The starting design is a nanobody that sits against its target, a transglutaminase-like domain-containing protein from Gammaproteobacteria, using its CDR loops and one face of its framework.

Starting design: QVQLVESGGGLVQAGGSLRLSCTASGRSIDSYNVAWFRQAPGKEREFLATVMSYYGIAYYMDSVKGRFTISRDKGKNTVYLQMDSLKPEDTAVYYCTAQSYRDRGKQYWGQGTQVTVSS

Target: MLKHQVALGNNKAKTEINPGFSSWHDELSIILSALDDLPLECHGISCSISFILRKAGIKHRCVVGYVTDTLSGNCATPHVWIELNDGWIIDYRLRMWFGDEDEVPHGVFHPSSEPTLYYKRTSKDLDTFETSDFLDFETELKLSHVKVSDDFVLENPNITCNSINNN

Co-folded model of the target and the binder:
Amino acid sequence: MLKHQVALGNNKAKTEINPGFSSWHDELSIILSALDDLPLECHGISCSISFILRKAGIKHRCVVGYVTDTLSGNCATPHVWIELNDGWIIDYRLRMWFGDEDEVPHGVFHPSSEPTLYYKRTSKDLDTFETSDFLDFETELKLSHVKVSDDFVLENPNITCNSINNN
Amino acid sequence: QVQLVESGGGLVQAGGSLRLSCTASGRSIDSYNVAWFRQAPGKEREFLATVMSYYGIAYYMDSVKGRFTISRDKGKNTVYLQMDSLKPEDTAVYYCTAQSYRDRGKQYWGQGTQVTVSS
């Protein structure tokens, strides 16, 4: 079971190398990478990803805030990213601010794998309904070709539940 | 390329108000996402609020939401931070910043303005 896989984290296989490893999130990152070449900054790509996630029934927040790297001192303000209900971050545009370097995360990752990065959100999420008026037609067309299957979503039960109310 | 100068700081009693200004020169402030930070002695620099250049929508951290308001005056190339219901905990040096994709994410900072709130 998935929890048993995590409990074997010191196995010399995958889990000993990266405490934030998850095959589900790696696959999500591959699916969403189809959007990476859109000519959109952090706001636009986050709205686009949010559209895909909403269509798939994946609970998330599209957030505005700032990001700092305590090692380099780099800072992005404002920045827009996605937080999944299971605590994972989606961010394909941090490299626009911090540089196109392998050390700068790109895609779907857990904050614990990036201990020098500090994501701080504001009190209000990005209203994706209000901002949908800014997605152009060509972006909407490209989004229609990105599919997230129901079977894939069901493999992560934490993502379809409202984690705020699941005590 | 853009130079930022903050002004409007000073001494104010708790419960009072101040309006800070961040005036840009060299380029139009409208081309930038603008943010306000503060730093009290011995504390980490704290992000307070931002206004995004493309949408004009302001976002606030919980610590200042409802008390602080960010706004722009396009004609004066200036961004304001209106601070109401000030508390001694708001005592800090306040900085404005500007950042744009056009400058490859380079962040410009003003020199700061001191705000002191007496109890």

Numbering is sequential along each chain, without an antibody scheme. Binder residues Asn33, Phe37, Phe47, Thr50, Met52, Gln99 and Gln107 surround the target's Thr77–Pro78 loop. Binder Tyr59 through Asp62 lie along the target's Arg121–Leu126 stretch, and binder Tyr101 rests on target Met96 and Trp97. Every structure and effect on binding described here is computed, not measured.

What happens if the first step combines Y55R and R102S? Tyr55, in CDR2, lies against target His43 and Phe134, while Arg102, in CDR3, has no lasting contact.

Prediction: The pair outperforms the start in silico and becomes the working design. Arg55 forms a salt bridge with target Asp133, and binder Tyr54 takes over His43 and Phe134. This rearrangement may explain the gain, though neither substitution is tested alone.

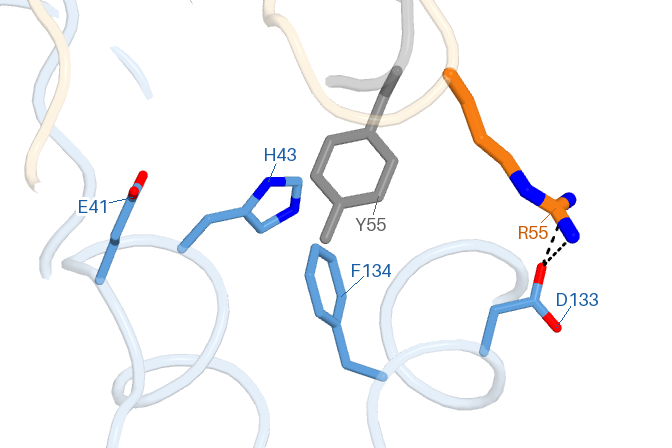
Y55R near target His43, Asp133 and Phe134, with the old side chain gray, the new one orange and target residues blue. Throughout, dashed lines are the polar contacts of just the one model drawn; the text goes by what most predictions agree on, which may be fewer bonds.

What does R55K do, exchanging the partner of target Asp133 for another positive residue?

Prediction: The modelled interface is about as good, and Arg55 stays. Lysine makes no steady contact, which suggests that the salt bridge contributes little.

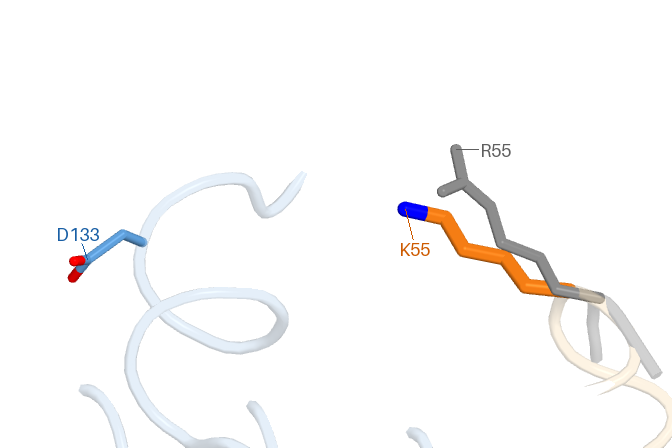
R55K near target Asp133.

How does Q99N fare in CDR3, where Gln99 hydrogen-bonds to the backbone of target Thr77 and leans on Trp97?

Prediction: The modelled interface improves, and Asn99 is kept. It retains those contacts and adds a bond to the target's Pro78 backbone, so the shorter amide probably fits this loop better. Binder Tyr101 also gains contact with target Cys42 and Trp97.

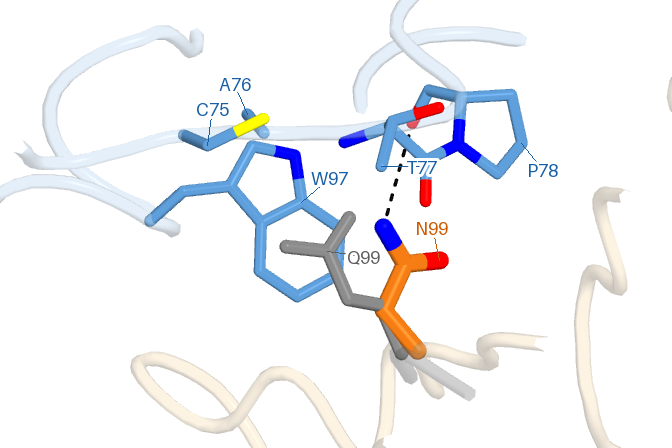
Q99N beside target Thr77, Pro78 and Trp97.

What follows from N33S with S100A? Asn33, in CDR1, rests on target Pro78, and Ser100, in CDR3, grazes target Trp97.

Prediction: The pair is computed to be highly unfavorable. No reliable binding pose emerges. Trimming the contact with Pro78 may be costly, but either substitution could be responsible.

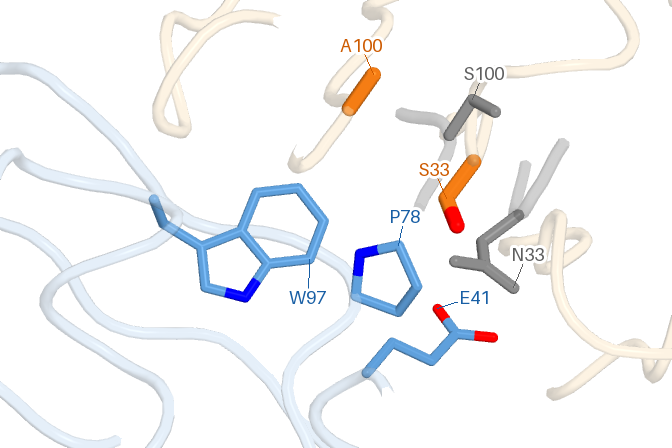
N33S and S100A with target Glu41, Pro78 and Trp97.

What about A35H, at a CDR1 alanine that just brushes target Thr77 and Pro78?

Prediction: It badly underperforms the working design in silico and cannot be placed with confidence. A histidine ring may crowd the target loop.

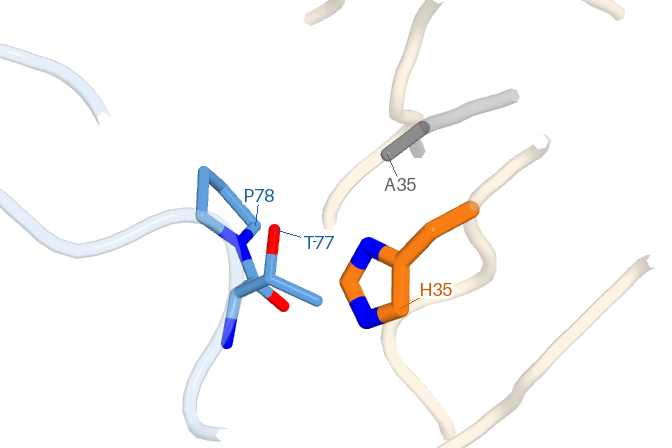
A35H beside target Thr77 and Pro78.

And A35S, which adds a hydroxyl to that same alanine?

Prediction: The modelled interface deteriorates sharply. Ser35 still brushes the loop, but binder Asn99 loses its bond to target Pro78, and binder Phe47 and Arg104 leave target Thr122 and Met96. Taken with histidine, this suggests that the site needs something both small and nonpolar.

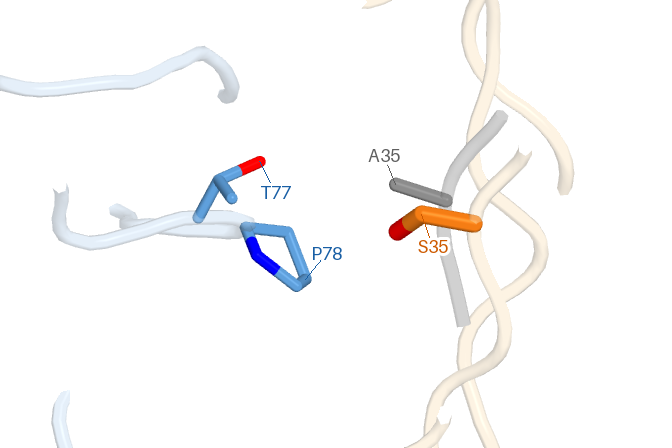
A35S beside target Thr77 and Pro78.

How do T97S and N99Q act together in CDR3? Binder Thr97 lightly touches target Thr77, while Asn99 bonds to the Thr77–Pro78 backbone and contacts target Trp97.

Prediction: This step is computed to be strongly unfavorable. Ser97 has no steady contact, and Gln99 keeps only Trp97. Losing the backbone bonds is a likely cause, consistent with the earlier preference for asparagine, though T97S may contribute.

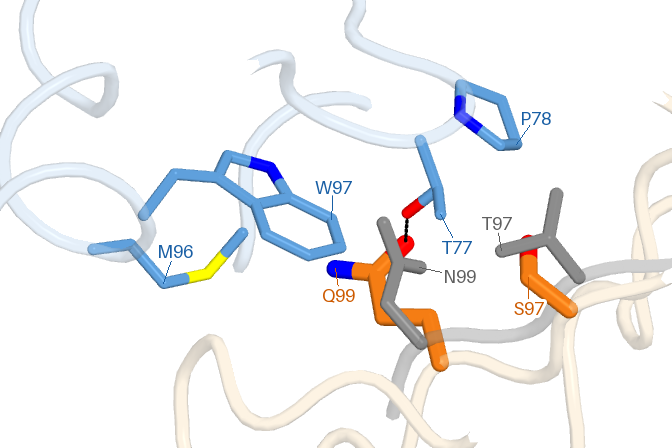
T97S and N99Q with target Thr77, Pro78, Met96 and Trp97.

What if CDR2 takes Y54V and Y59R? Tyr54 covers target His43 and Phe134, and Tyr59 nestles among target Val64, Thr122, Lys124 and Leu126.

Prediction: The variant underperforms by a wide margin in silico, with no dependable pose. Removing aromatic surface or bringing a positive charge near Lys124 could explain this, but the effects cannot be separated.

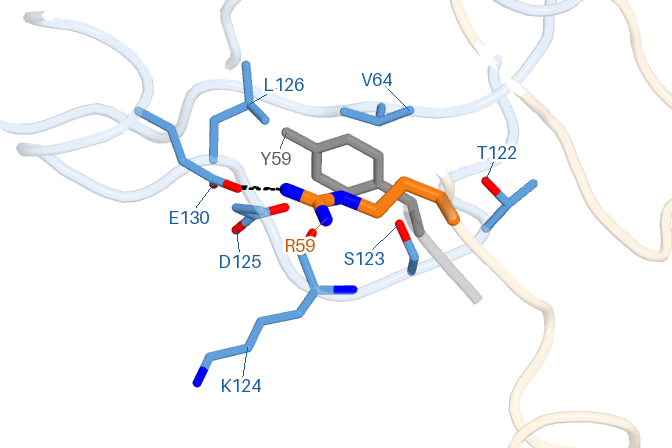
Y59R among target Val64, Thr122, Lys124 and Leu126.

What comes of R55N with A58W? Arg55 pairs with target Asp133, and Ala58, also in CDR2, skims target Lys124.

Prediction: The combination is computed to be very unfavorable, and its placement is uncertain. Since lysine gave up the salt bridge harmlessly, the bulky tryptophan is the likelier cause, although it is not tested alone.

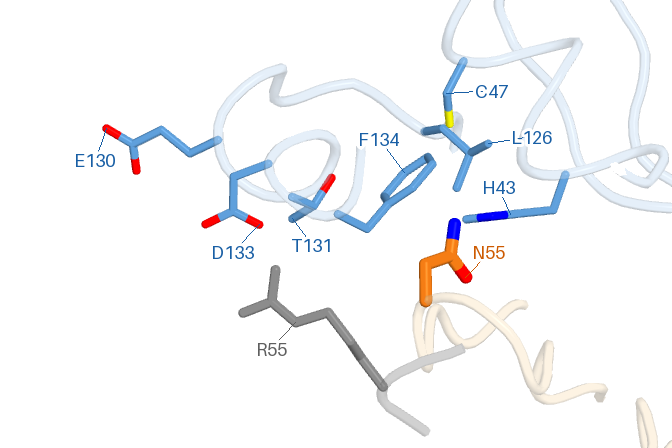
R55N, laid onto the earlier design's pose, near target His43, Asp133 and Phe134.

How does Y54R fare alone, replacing the ring that lies on target His43 and Phe134?

Prediction: It underperforms severely in silico and yields no trustworthy pose. A flexible, charged chain is probably a poor substitute for a flat ring against these aromatic residues.

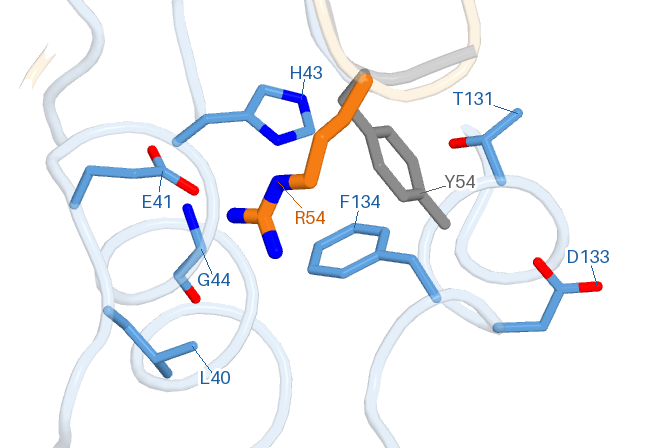
Y54R, laid onto the earlier design's pose, near target Glu41, His43 and Phe134.

What does I57E do at a CDR2 position with no steady target contact?

Prediction: The substitution is computed to be favorable and joins the working design. Glu57 only grazes target Leu126, so the contacts do not explain the gain.

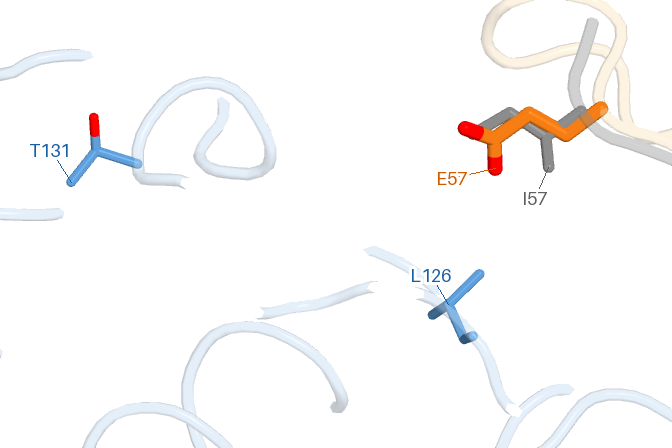
I57E near target Leu126 and Thr131.

What happens when N33F puts a ring where the binder's asparagine meets target Pro78?

Prediction: The modelled interface deteriorates greatly. Phe33 still touches Pro78, but binder Asn99 loses its bond there, and binder Phe37 and Tyr101 part from target Tyr66 and Cys42. The added bulk may shift how the nanobody sits.

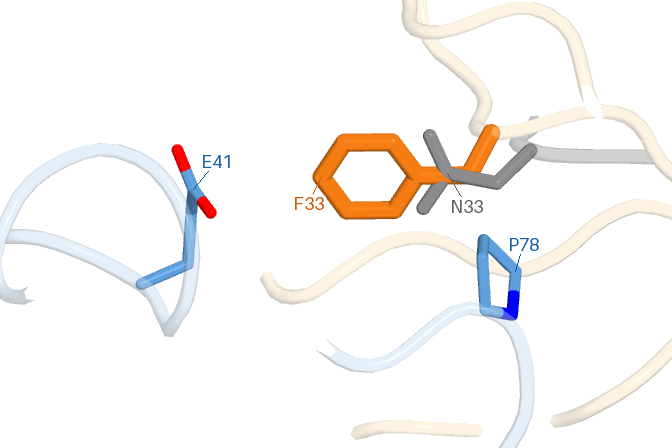
N33F with target Glu41 and Pro78.

How about R55Q with Y59I? These replace the partner of target Asp133 and the ring spanning target Val64, Thr122, Lys124 and Leu126.

Prediction: In silico, the pair underperforms heavily. Gln55 has no lasting contact, Ile59 keeps only Val64 and Leu126, and binder Tyr60 loses its backbone hydrogen bonds with target Ser123. Tyr59 may hold these stretches together, though this step does not isolate it.

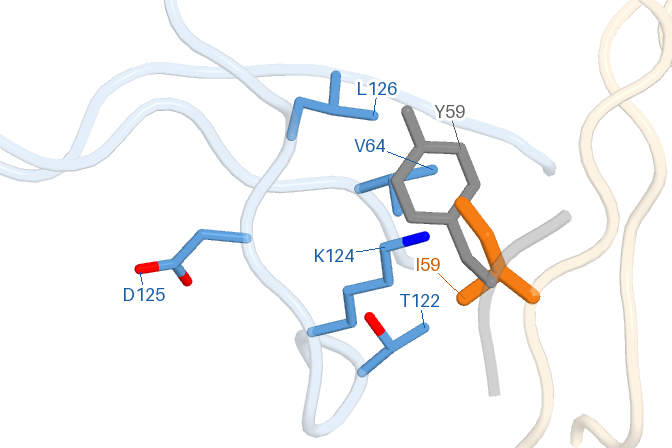
Y59I among target Val64, Thr122, Lys124 and Leu126.

What does A58T change, where the binder's alanine just reaches target Lys124?

Prediction: It is computed to be roughly neutral, so Ala58 stays. Thr58 makes a backbone hydrogen bond to Lys124, showing that an added bond need not bring a predicted gain.

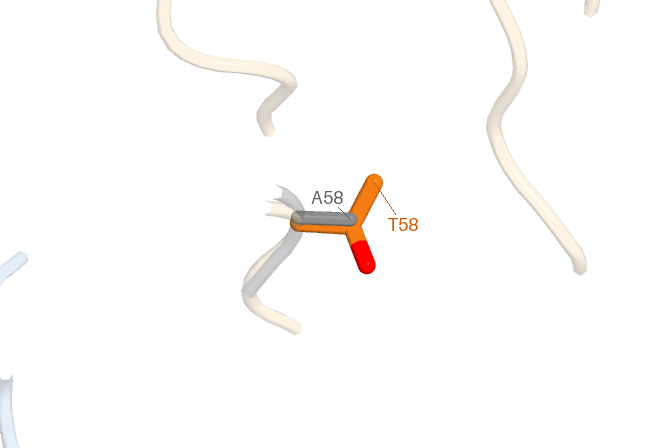
A58T in close-up, with no target residue near enough to be drawn.

What about Q107Y in CDR3, where glutamine lies against target Thr77 and bonds to its backbone?

Prediction: The modelled interface deteriorates. Tyr107 keeps those contacts and reaches target Trp97, but binder Asn99 loses its bond to target Pro78. That loss may outweigh the extra packing.

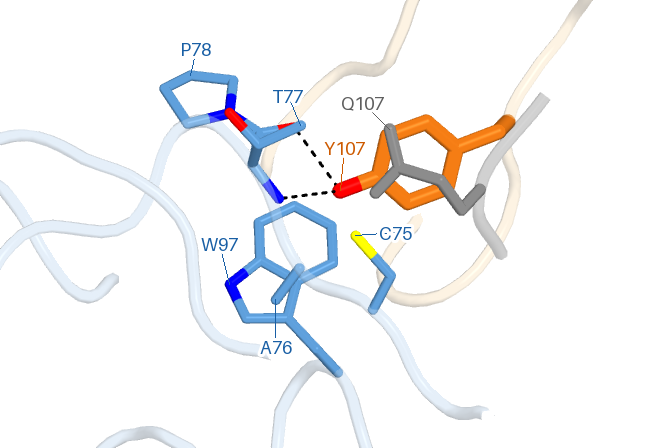
Q107Y near target Thr77, Pro78 and Trp97.

How does N33W fare, with tryptophan replacing the asparagine on target Pro78?

Prediction: It is computed to be highly unfavorable. Trp33 touches Pro78, but binder Met52 no longer does, and binder Phe37 and Tyr54 lose target Tyr66 and His43. As with phenylalanine, a large ring seems to unseat other contacts.

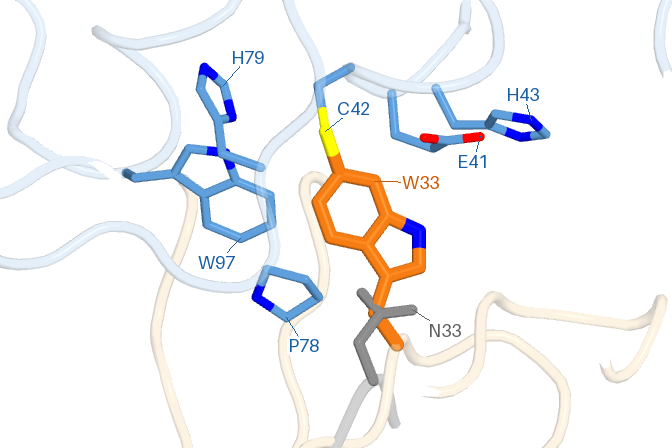
N33W near target His43, Pro78 and Trp97.

What happens when Y54F removes the hydroxyl from the binder ring, which now rests on target His43?

Prediction: The modelled interface holds about level, and Tyr54 stays. Phe54 contacts His43 and Phe134, suggesting that the ring matters more than its hydroxyl.

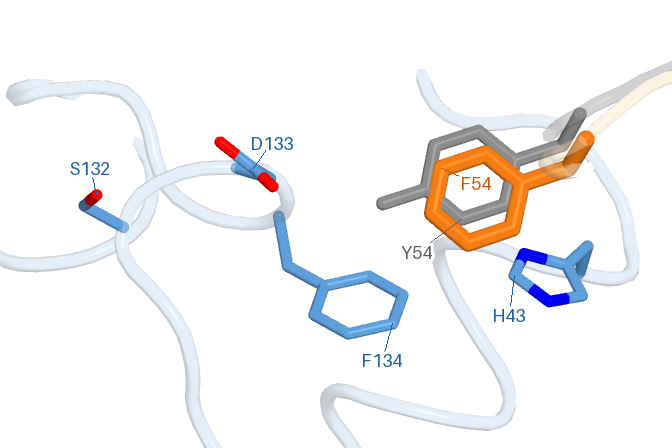
Y54F beside target His43 and Phe134.

And R55G, which removes the side chain paired with target Asp133?

Prediction: It performs about the same in silico, leaving the working design unchanged. Gly55 has no steady contact, so the salt bridge again looks dispensable. The first step's gain may instead reflect removal of Tyr55, or R102S.

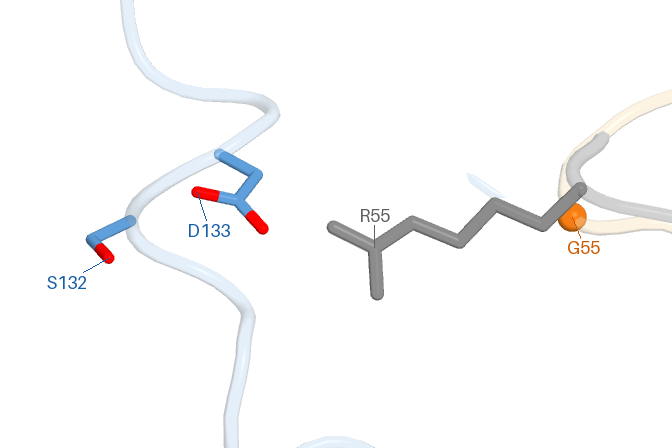
R55G near target Ser132 and Asp133.

The best design carries Y55R, I57E, Q99N and R102S. It far outperforms the start in silico, and its interface is predicted with confidence.

Final design: QVQLVESGGGLVQAGGSLRLSCTASGRSIDSYNVAWFRQAPGKEREFLATVMSYRGEAYYMDSVKGRFTISRDKGKNTVYLQMDSLKPEDTAVYYCTANSYSDRGKQYWGQGTQVTVSS

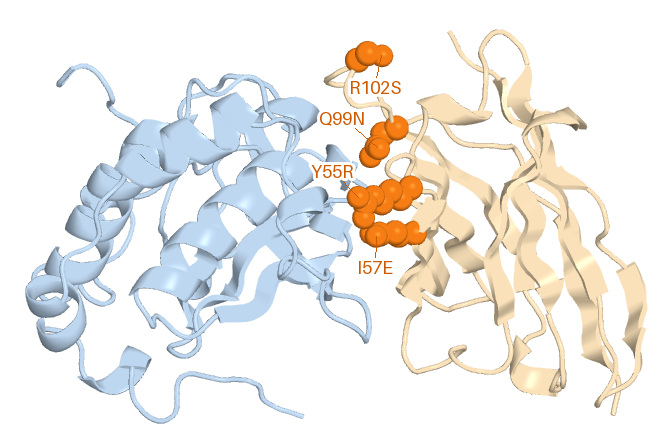
The final complex, with the target pale blue, the binder pale orange and side chains that differ from the start as orange spheres.

The predictions favor a binder that fits closely around the target's Thr77–Pro78 loop. That means a short amide at binder position 99 to bond to the loop's backbone, asparagine at 33, alanine at 35 and glutamine at 107. Binder Phe37, Thr50 and Met52 also line this loop, while Tyr101, Arg104 and Gly105 meet the target helix at Met96, though none of these is varied.

In CDR2, the predictions favor an aromatic ring at 54 against target His43, glutamate over isoleucine at 57 and, judging only from paired substitutions, tyrosine at 59. Position 55 accepts arginine, lysine or glycine. They argue against rings at 33 or 107, larger or polar residues at 35 and arginine at 54, and against trading the hydrogen bond between binder Asn99 and target Pro78 for extra packing.